Engineer: The target is a bacterial DUF721 domain-containing protein: MEKLNQSIKTLLNNHGLEKGVQQNTAVVVWDAVVGEKVSQNTKPISVEHGVITVSVSNPTWRQELLFKQQDIIKQLNNKLGKNTIKEIRFI
The starting nanobody, numbered sequentially, is: QVQLVESGGGLAQAGGSLRLSCAASGRSFSRYSMAWFRQPPGKEREFVAAGPSEENPPYYADSVKGRFTISRDNAKNTVYLQMNSLKPEDTAVYYCAATSGIPWSHEDFYDYWGQGTQVTVSS

The two are predicted to dock like this:
């Protein structure tokens, strides 16, 4: 019983929790890179195929966020420890 | 939390130099990104310089690039703005600002602000 539950849990963790851990990690890494004020007005929604999608609640900030996009990507990848993010999509 | 106090403002002649200091109090100064902004008379506050941080080099508004240099001394919890080749249009109240993220060029992105120091450049 314990081994079967661990196998099921491991399988679910590999497919579901790994994806959820990547999304939670993206939120934590995003907040650390952009700082408190920006993180309160932006939210990473998803990370797929190297694209992080971020909702921006204040559309007047878009120009500054785009201006710093490459710096943000660089800092995100530094904190992730590998070149995972290649693009930010603001929505 | 961090408290910021600017100093070093005053009167200068065109072509002269001034060095502004921004002393930070509070713990973990090294984790903050720092910037200078200025508010010319009758104008909105505008970006001057930001950085440096461990991961980000300093950068400047086009109007001051080559004349102003931002630097920091983590041992003294202080950021500096060296202002060379001053012009009358550099006349403004200069503000130091801090954020816990990367250094931004928009004032809305900064959490902590000093009270400002006046710089007046006569022709």
């Amino acid at each position: 019983m314990e081994k079967l539950n661990q196998s099921i849990k491991t399988l679910l963790n590999n497919h579901g929790l790994e994806k959820g851990v990547q999304q939670n990690t993206a939120v934590v890494v995003w907040d650390a890179v952009v700082g408190e004020k920006v993180s309160q007005n932006t939210k990473p929604i998803s990370v797929e195929h190297g694209v992080i999608t971020v909702s921006v609640s204040n559309p007047t900030w878009r120009q500054e966020l785009l201006f710093k996009q490459q710096d943000i990507i660089k800092q995100l990848n530094n904190k992730l420890g590998k070149n995972t993010i290649k693009e930010i999509r603001f929505i | 939390q961090v408290q910021l106090v600017e100093s070093g403002g005053g009167l200068a002649q065109a072509g002269g130099s001034l060095r502004l200091s921004c002393a930070a109090s509070g713990r973990s100064f090294s984790r903050y990104s720092m910037a200078w902004f200025r508010q010319p008379p009758g104008k909105e506050r505008e970006f001057v310089a930001a950085g440096p941080s461990e991961e980000n080099p300093p950068y400047y508004a086009d109007s001051v690039k080559g004349r102003f240099t931002i630097s920091r001394d983590n041992a003294k919890n202080t950021v500096y703005l060296q202002m060379n080749s001053l012009k009358p249009e550099d006349t403004a109240v200069y503000y130091c600002a801090a954020t816990s993220g990367i250094p931004w060029s928009h004032e809305d992105f900064y959490d902590y602000w000093g009270q400002g120091t006046q710089v007046t450049v006569s022709s």

Analyst: Every structure and effect on binding here is a computational prediction, not a measurement.

Engineer: In the binder's CDR3, I102 touches target V33 and K68, with a backbone hydrogen bond to V33, and D108 rests on target W61. Does I102->R + D108->N undermine the starting design?

Analyst: Yes, predicted binding falls sharply. No reliable pose emerges, so arginine repelling target K68 is only a possible cause.

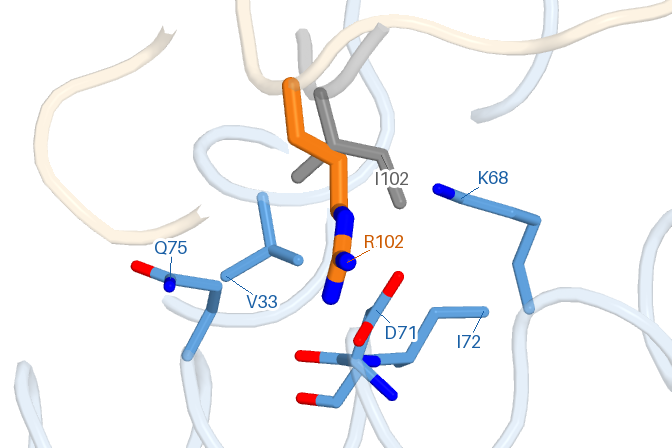
I102->R on the earlier pose near target V33, K68 and I72, with the old side chain gray, the new orange and target residues blue. In every panel, a dashed line is a polar contact in that particular model; the text follows the consensus of the predictions, so the two can differ.

Engineer: In CDR2, E55 lies against target Q75, and N56 grazes target D71 and Q75. What is the net effect of E55->D + N56->D?

Analyst: No net effect is predicted, so the start stays. D55 hydrogen-bonds to target K74 and N78. D56 forms a salt bridge with K74 but sits near target D71, so attraction and repulsion may cancel.

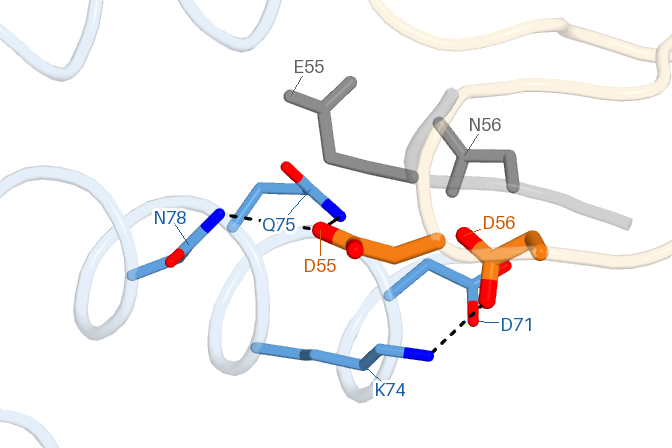
E55->D + N56->D beside target D71, K74, Q75 and N78.

Engineer: CDR3's W104 hydrogen-bonds to the target's V34 backbone and nestles among V34, V38, E64, L65, K68 and I72. Paired with a swap at the loosely engaged N56, is N56->F + W104->Y an improvement or a liability?

Analyst: It improves predicted binding and becomes the running best. F56 lies on target D71 and Q75, Y104 keeps the V34 bond, and binder Y59 gains a bond to target K68. The smaller ring at 104 may seat the loop better, though this round cannot separate the swaps.

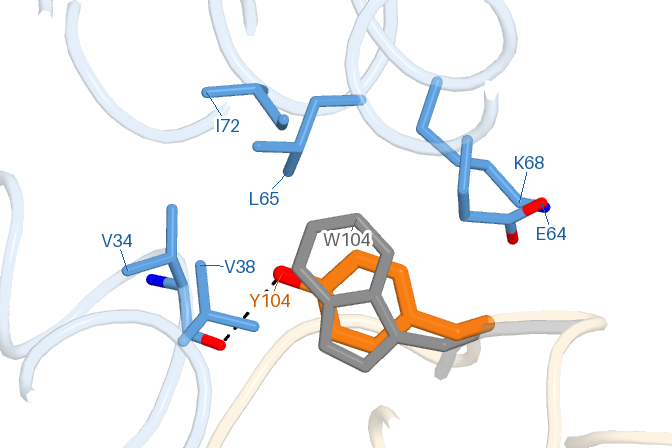
W104->Y among target V34, V38, E64 and K68.

Engineer: CDR2's Y59 has that K68 bond, and CDR3's G101 skims target V33, V34 and G35. How does Y59->I + G101->S affect affinity?

Analyst: Predicted affinity decreases. Isoleucine cannot make the K68 bond. S101 bonds to the V34 backbone, but binder S100 and I102 lose their bonds to the target backbone, suggesting that a side chain here displaces its neighbors.

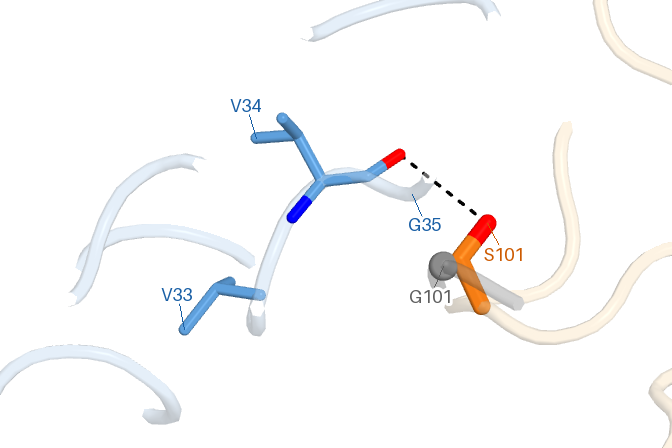
G101->S beside target V33, V34 and G35.

Engineer: CDR1's S28 has no lasting contact, while F56 covers target D71 and Q75. What is the expected outcome of S28->T + F56->N?

Analyst: Probably unchanged binding, and neither swap is kept. N56 hydrogen-bonds to Q75. Since restoring asparagine seems to cost little, Y104 probably supplies most of the earlier gain.

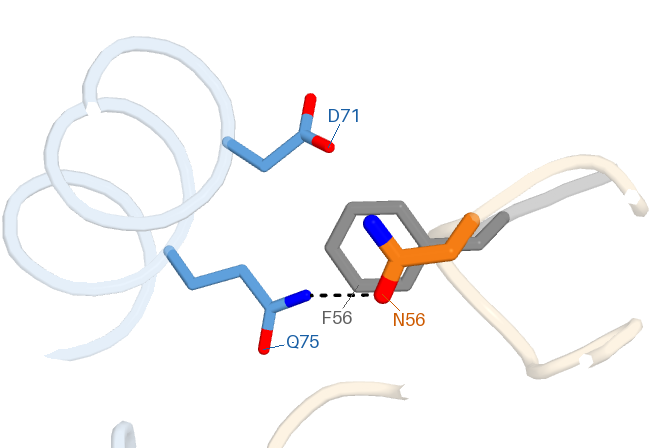
F56->N beside target D71 and Q75.

Engineer: Y104 bonds to target V34 and touches V38, E64 and K68, with F56 still on target D71 and Q75. Does F56->Q + Y104->W undermine the running best?

Analyst: Yes, modelled binding weakens, although Q56 bonds to target K68 and W104 again reaches target L65 and I72. That fits a preference for tyrosine, but glutamine may share the blame.

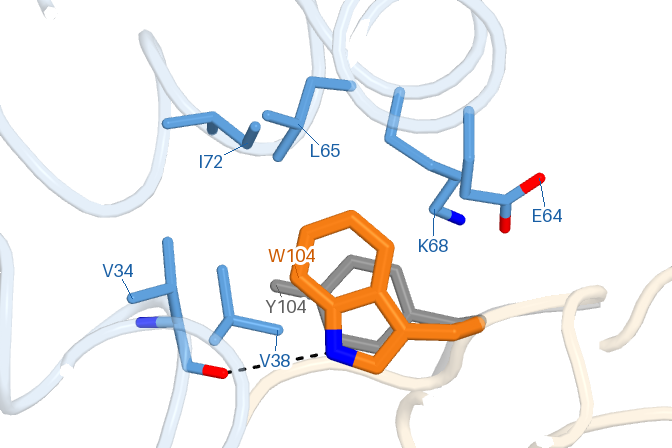
Y104->W among target V34, L65, K68 and I72.

Engineer: G101 only skims target V33 through G35, and CDR3's Y110 brushes target K37. What is the net effect of G101->M + Y110->E?

Analyst: A large predicted loss. The binder adopts a different pose, with M101 on target V33, D71 and Q75 and E110 making no stable contact. The original arrangement may lack room for methionine.

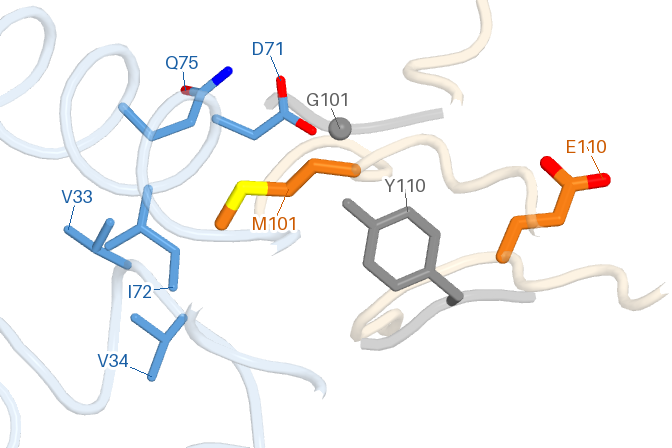
G101->M + Y110->E with target V33, D71 and Q75, the old binder overlaid on the new pose.

Engineer: CDR3's F109 sits against target V38, W61, E64 and L65, and F56 against target D71 and Q75. Does F56->I + F109->Y improve binding, or is it a liability?

Analyst: It's a severe predicted liability. I56 keeps both contacts, but Y109 loses L65, and binder H106 and D108 lose their packing. The added hydroxyl may fit poorly in this largely hydrophobic patch.

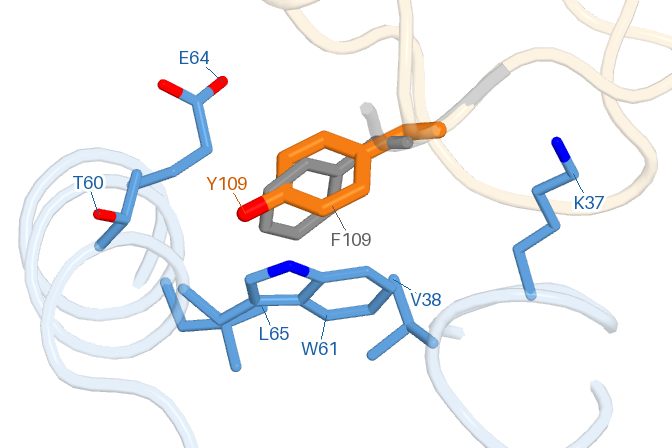
F109->Y among target V38, W61, E64 and L65.

Engineer: With F56 on target D71 and Q75, and Y59 bonded to target K68, how does F56->L + Y59->Q affect affinity?

Analyst: Computed affinity increases, making this the running best. L56 touches D71, Q59 keeps the K68 bond, and binder E55 gains bonds to target K74 and N78. Slimmer side chains may let CDR2 settle better.

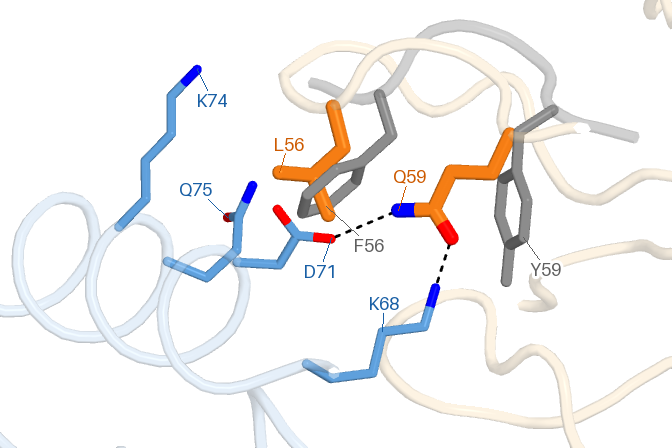
F56->L + Y59->Q beside target K68, D71, K74 and Q75.

Engineer: Q59 bonds to target K68, while Y104 bonds to target V34 and touches V38, E64 and L65. What should we expect from Q59->Y + Y104->F?

Analyst: Probably greatly diminished binding. Y59 hardly reaches K68, and F104 stays packed but loses the V34 bond. The missing hydroxyl is a likely cause, alongside the change at 59.

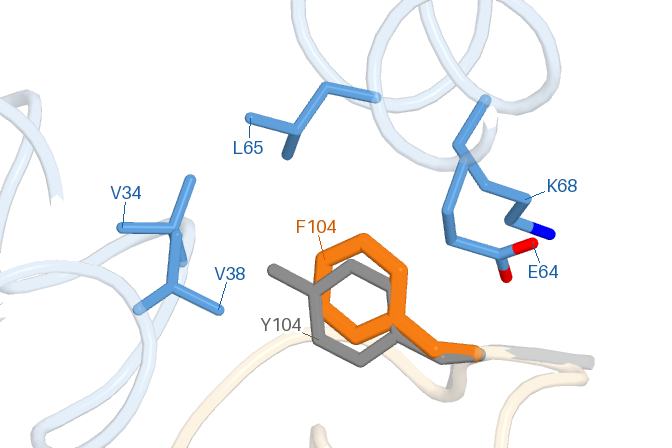
Y104->F among target V34, V38, E64, L65 and K68.

Engineer: Q59 and the backbone of CDR3's P103 both bond to target K68. Does Q59->Y + P103->G undermine the running best?

Analyst: Yes, predicted binding drops. G103 keeps its bond, but Y59 only grazes K68. Replacing rigid proline with glycine may also loosen the loop.

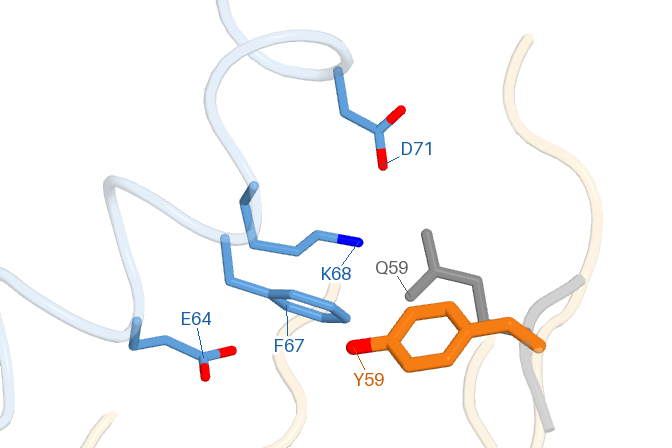
Q59->Y near target E64, F67, K68 and D71.

Engineer: L56 rests on target D71, and Q59 holds target K68. What is the net effect of L56->Q + Q59->Y?

Analyst: A net loss in modelled binding. Q56 still touches D71, while Y59 again misses the K68 bond. The rounds restoring Y59 suggest glutamine suits this design better, though none isolates it.

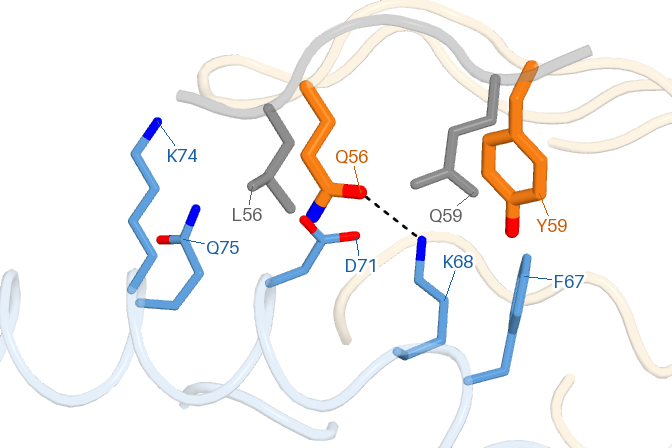
L56->Q + Q59->Y near target F67, K68 and D71.

Engineer: In CDR3, S100 bonds to the target's E36 backbone, and Y112 has no lasting contact. Does S100->T + Y112->N help or hurt?

Analyst: It improves predicted binding and becomes the running best. T100 keeps the bond, and N112 also lacks a stable contact, so the contacts don't explain the gain.

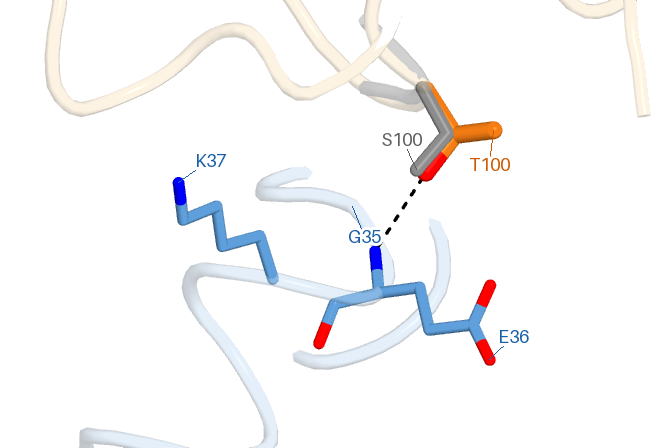
S100->T beside target G35, E36 and K37.

Engineer: Y104 bonds to target V34 and touches V38, E64 and K68, while F109 covers target V38, W61, E64 and L65. How does Y104->D + F109->W affect affinity?

Analyst: Predicted affinity decreases steeply. D104 forms a salt bridge with K68 but loses the V34 bond and sits near negatively charged E64, probably a poor trade. W109 keeps the old contacts and adds K68, though its bulk may also matter.

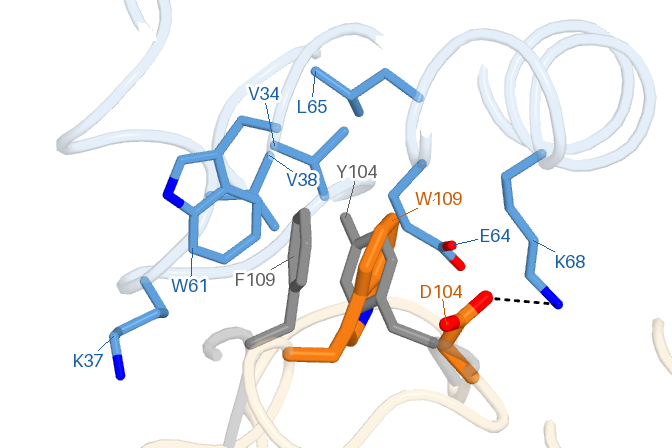
Y104->D + F109->W among target V34, W61, E64 and K68.

Engineer: E55 touches target Q75 and bonds through its backbone to target K74, and Y110 brushes target K37. What is the expected outcome of E55->Q + Y110->N?

Analyst: Probably much weaker binding, with no dependable pose to interpret. Lost charge attraction to K74 or lost aromatic support for CDR3 could contribute.

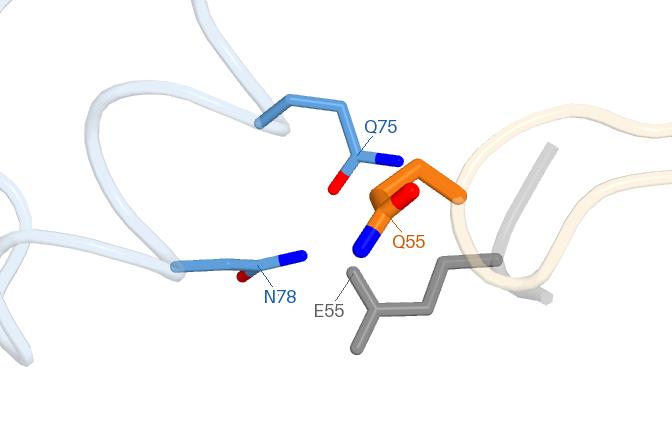
E55->Q on the earlier pose near target Q75 and N78.

Engineer: T100 and Y104 bond to the target backbone at E36 and V34, respectively. Does T100->Y + Y104->E undermine the running best?

Analyst: Yes, predicted binding suffers badly, and the binder's placement becomes uncertain. A ring may crowd position 100, and glutamate may repel target E64.

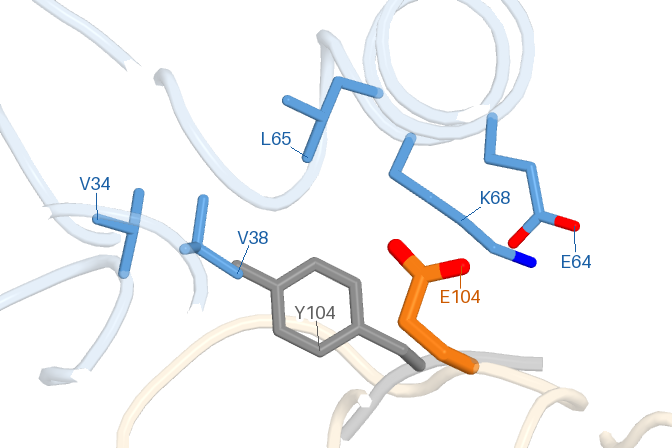
Y104->E with target V34, V38, E64 and K68.

Engineer: E55 meets target K74 and Q75, and Y104 meets target V34, V38, E64 and K68. Is E55->A + Y104->L an improvement or a liability?

Analyst: A major predicted liability. A55 keeps only Q75, L104 loses V34 and V38, and binder I102 loses packing against target V33 and K68. Hydrophobicity alone seems insufficient at 104, though removing E55 may also hurt.

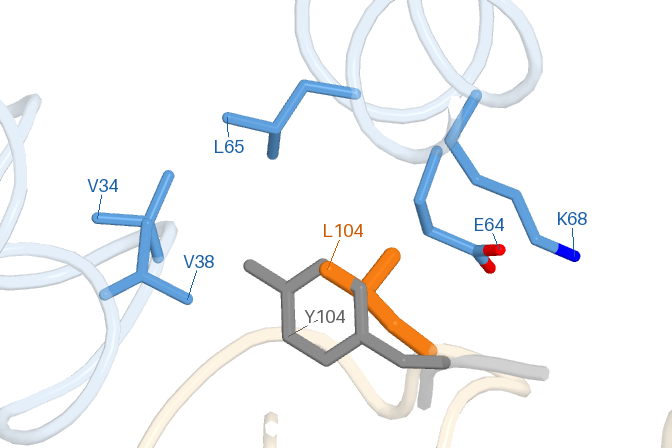
Y104->L among target V34, V38, E64 and K68.

Engineer: Which design is best overall?

Analyst: The one carrying N56->L + Y59->Q + S100->T + W104->Y + Y112->N, predicted to bind far better than the start, with a confidently modelled interface: QVQLVESGGGLAQAGGSLRLSCAASGRSFSRYSMAWFRQPPGKEREFVAAGPSEELPPQYADSVKGRFTISRDNAKNTVYLQMNSLKPEDTAVYYCAATTGIPYSHEDFYDNWGQGTQVTVSS

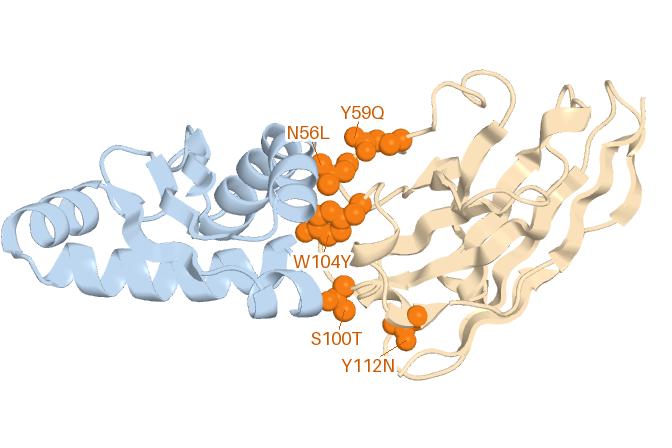
The final complex, with the target pale blue, the binder pale orange and changed side chains as orange spheres.

Engineer: What does this target want from a binder?

Analyst: The predictions favor an interface built around CDR3. Tyrosine at 104 offers both a ring against target V38, E64 and K68 and a hydrogen-bond donor for the V34 backbone. Phenylalanine at 109 suits the hydrophobic patch at target V38, W61 and L65. Around them, the favored loop has small polar T100 bonding to target E36, glycine at 101, hydrophobic I102 on target V33, K68 and I72, proline at 103, and S105 bonding to target E64. In CDR2, they favor an acidic residue at 55 near target K74, leucine at 56 against target D71 and Q75, and glutamine at 59 bonding to K68.

Because the swaps come in pairs, individual preferences remain inferences. The predictions argue against acidic residues or side chains lacking a donor at 104, added bulk at 101 or 109, a large ring at 100, positive charge at 102, and replacing Y110 with glutamate or asparagine.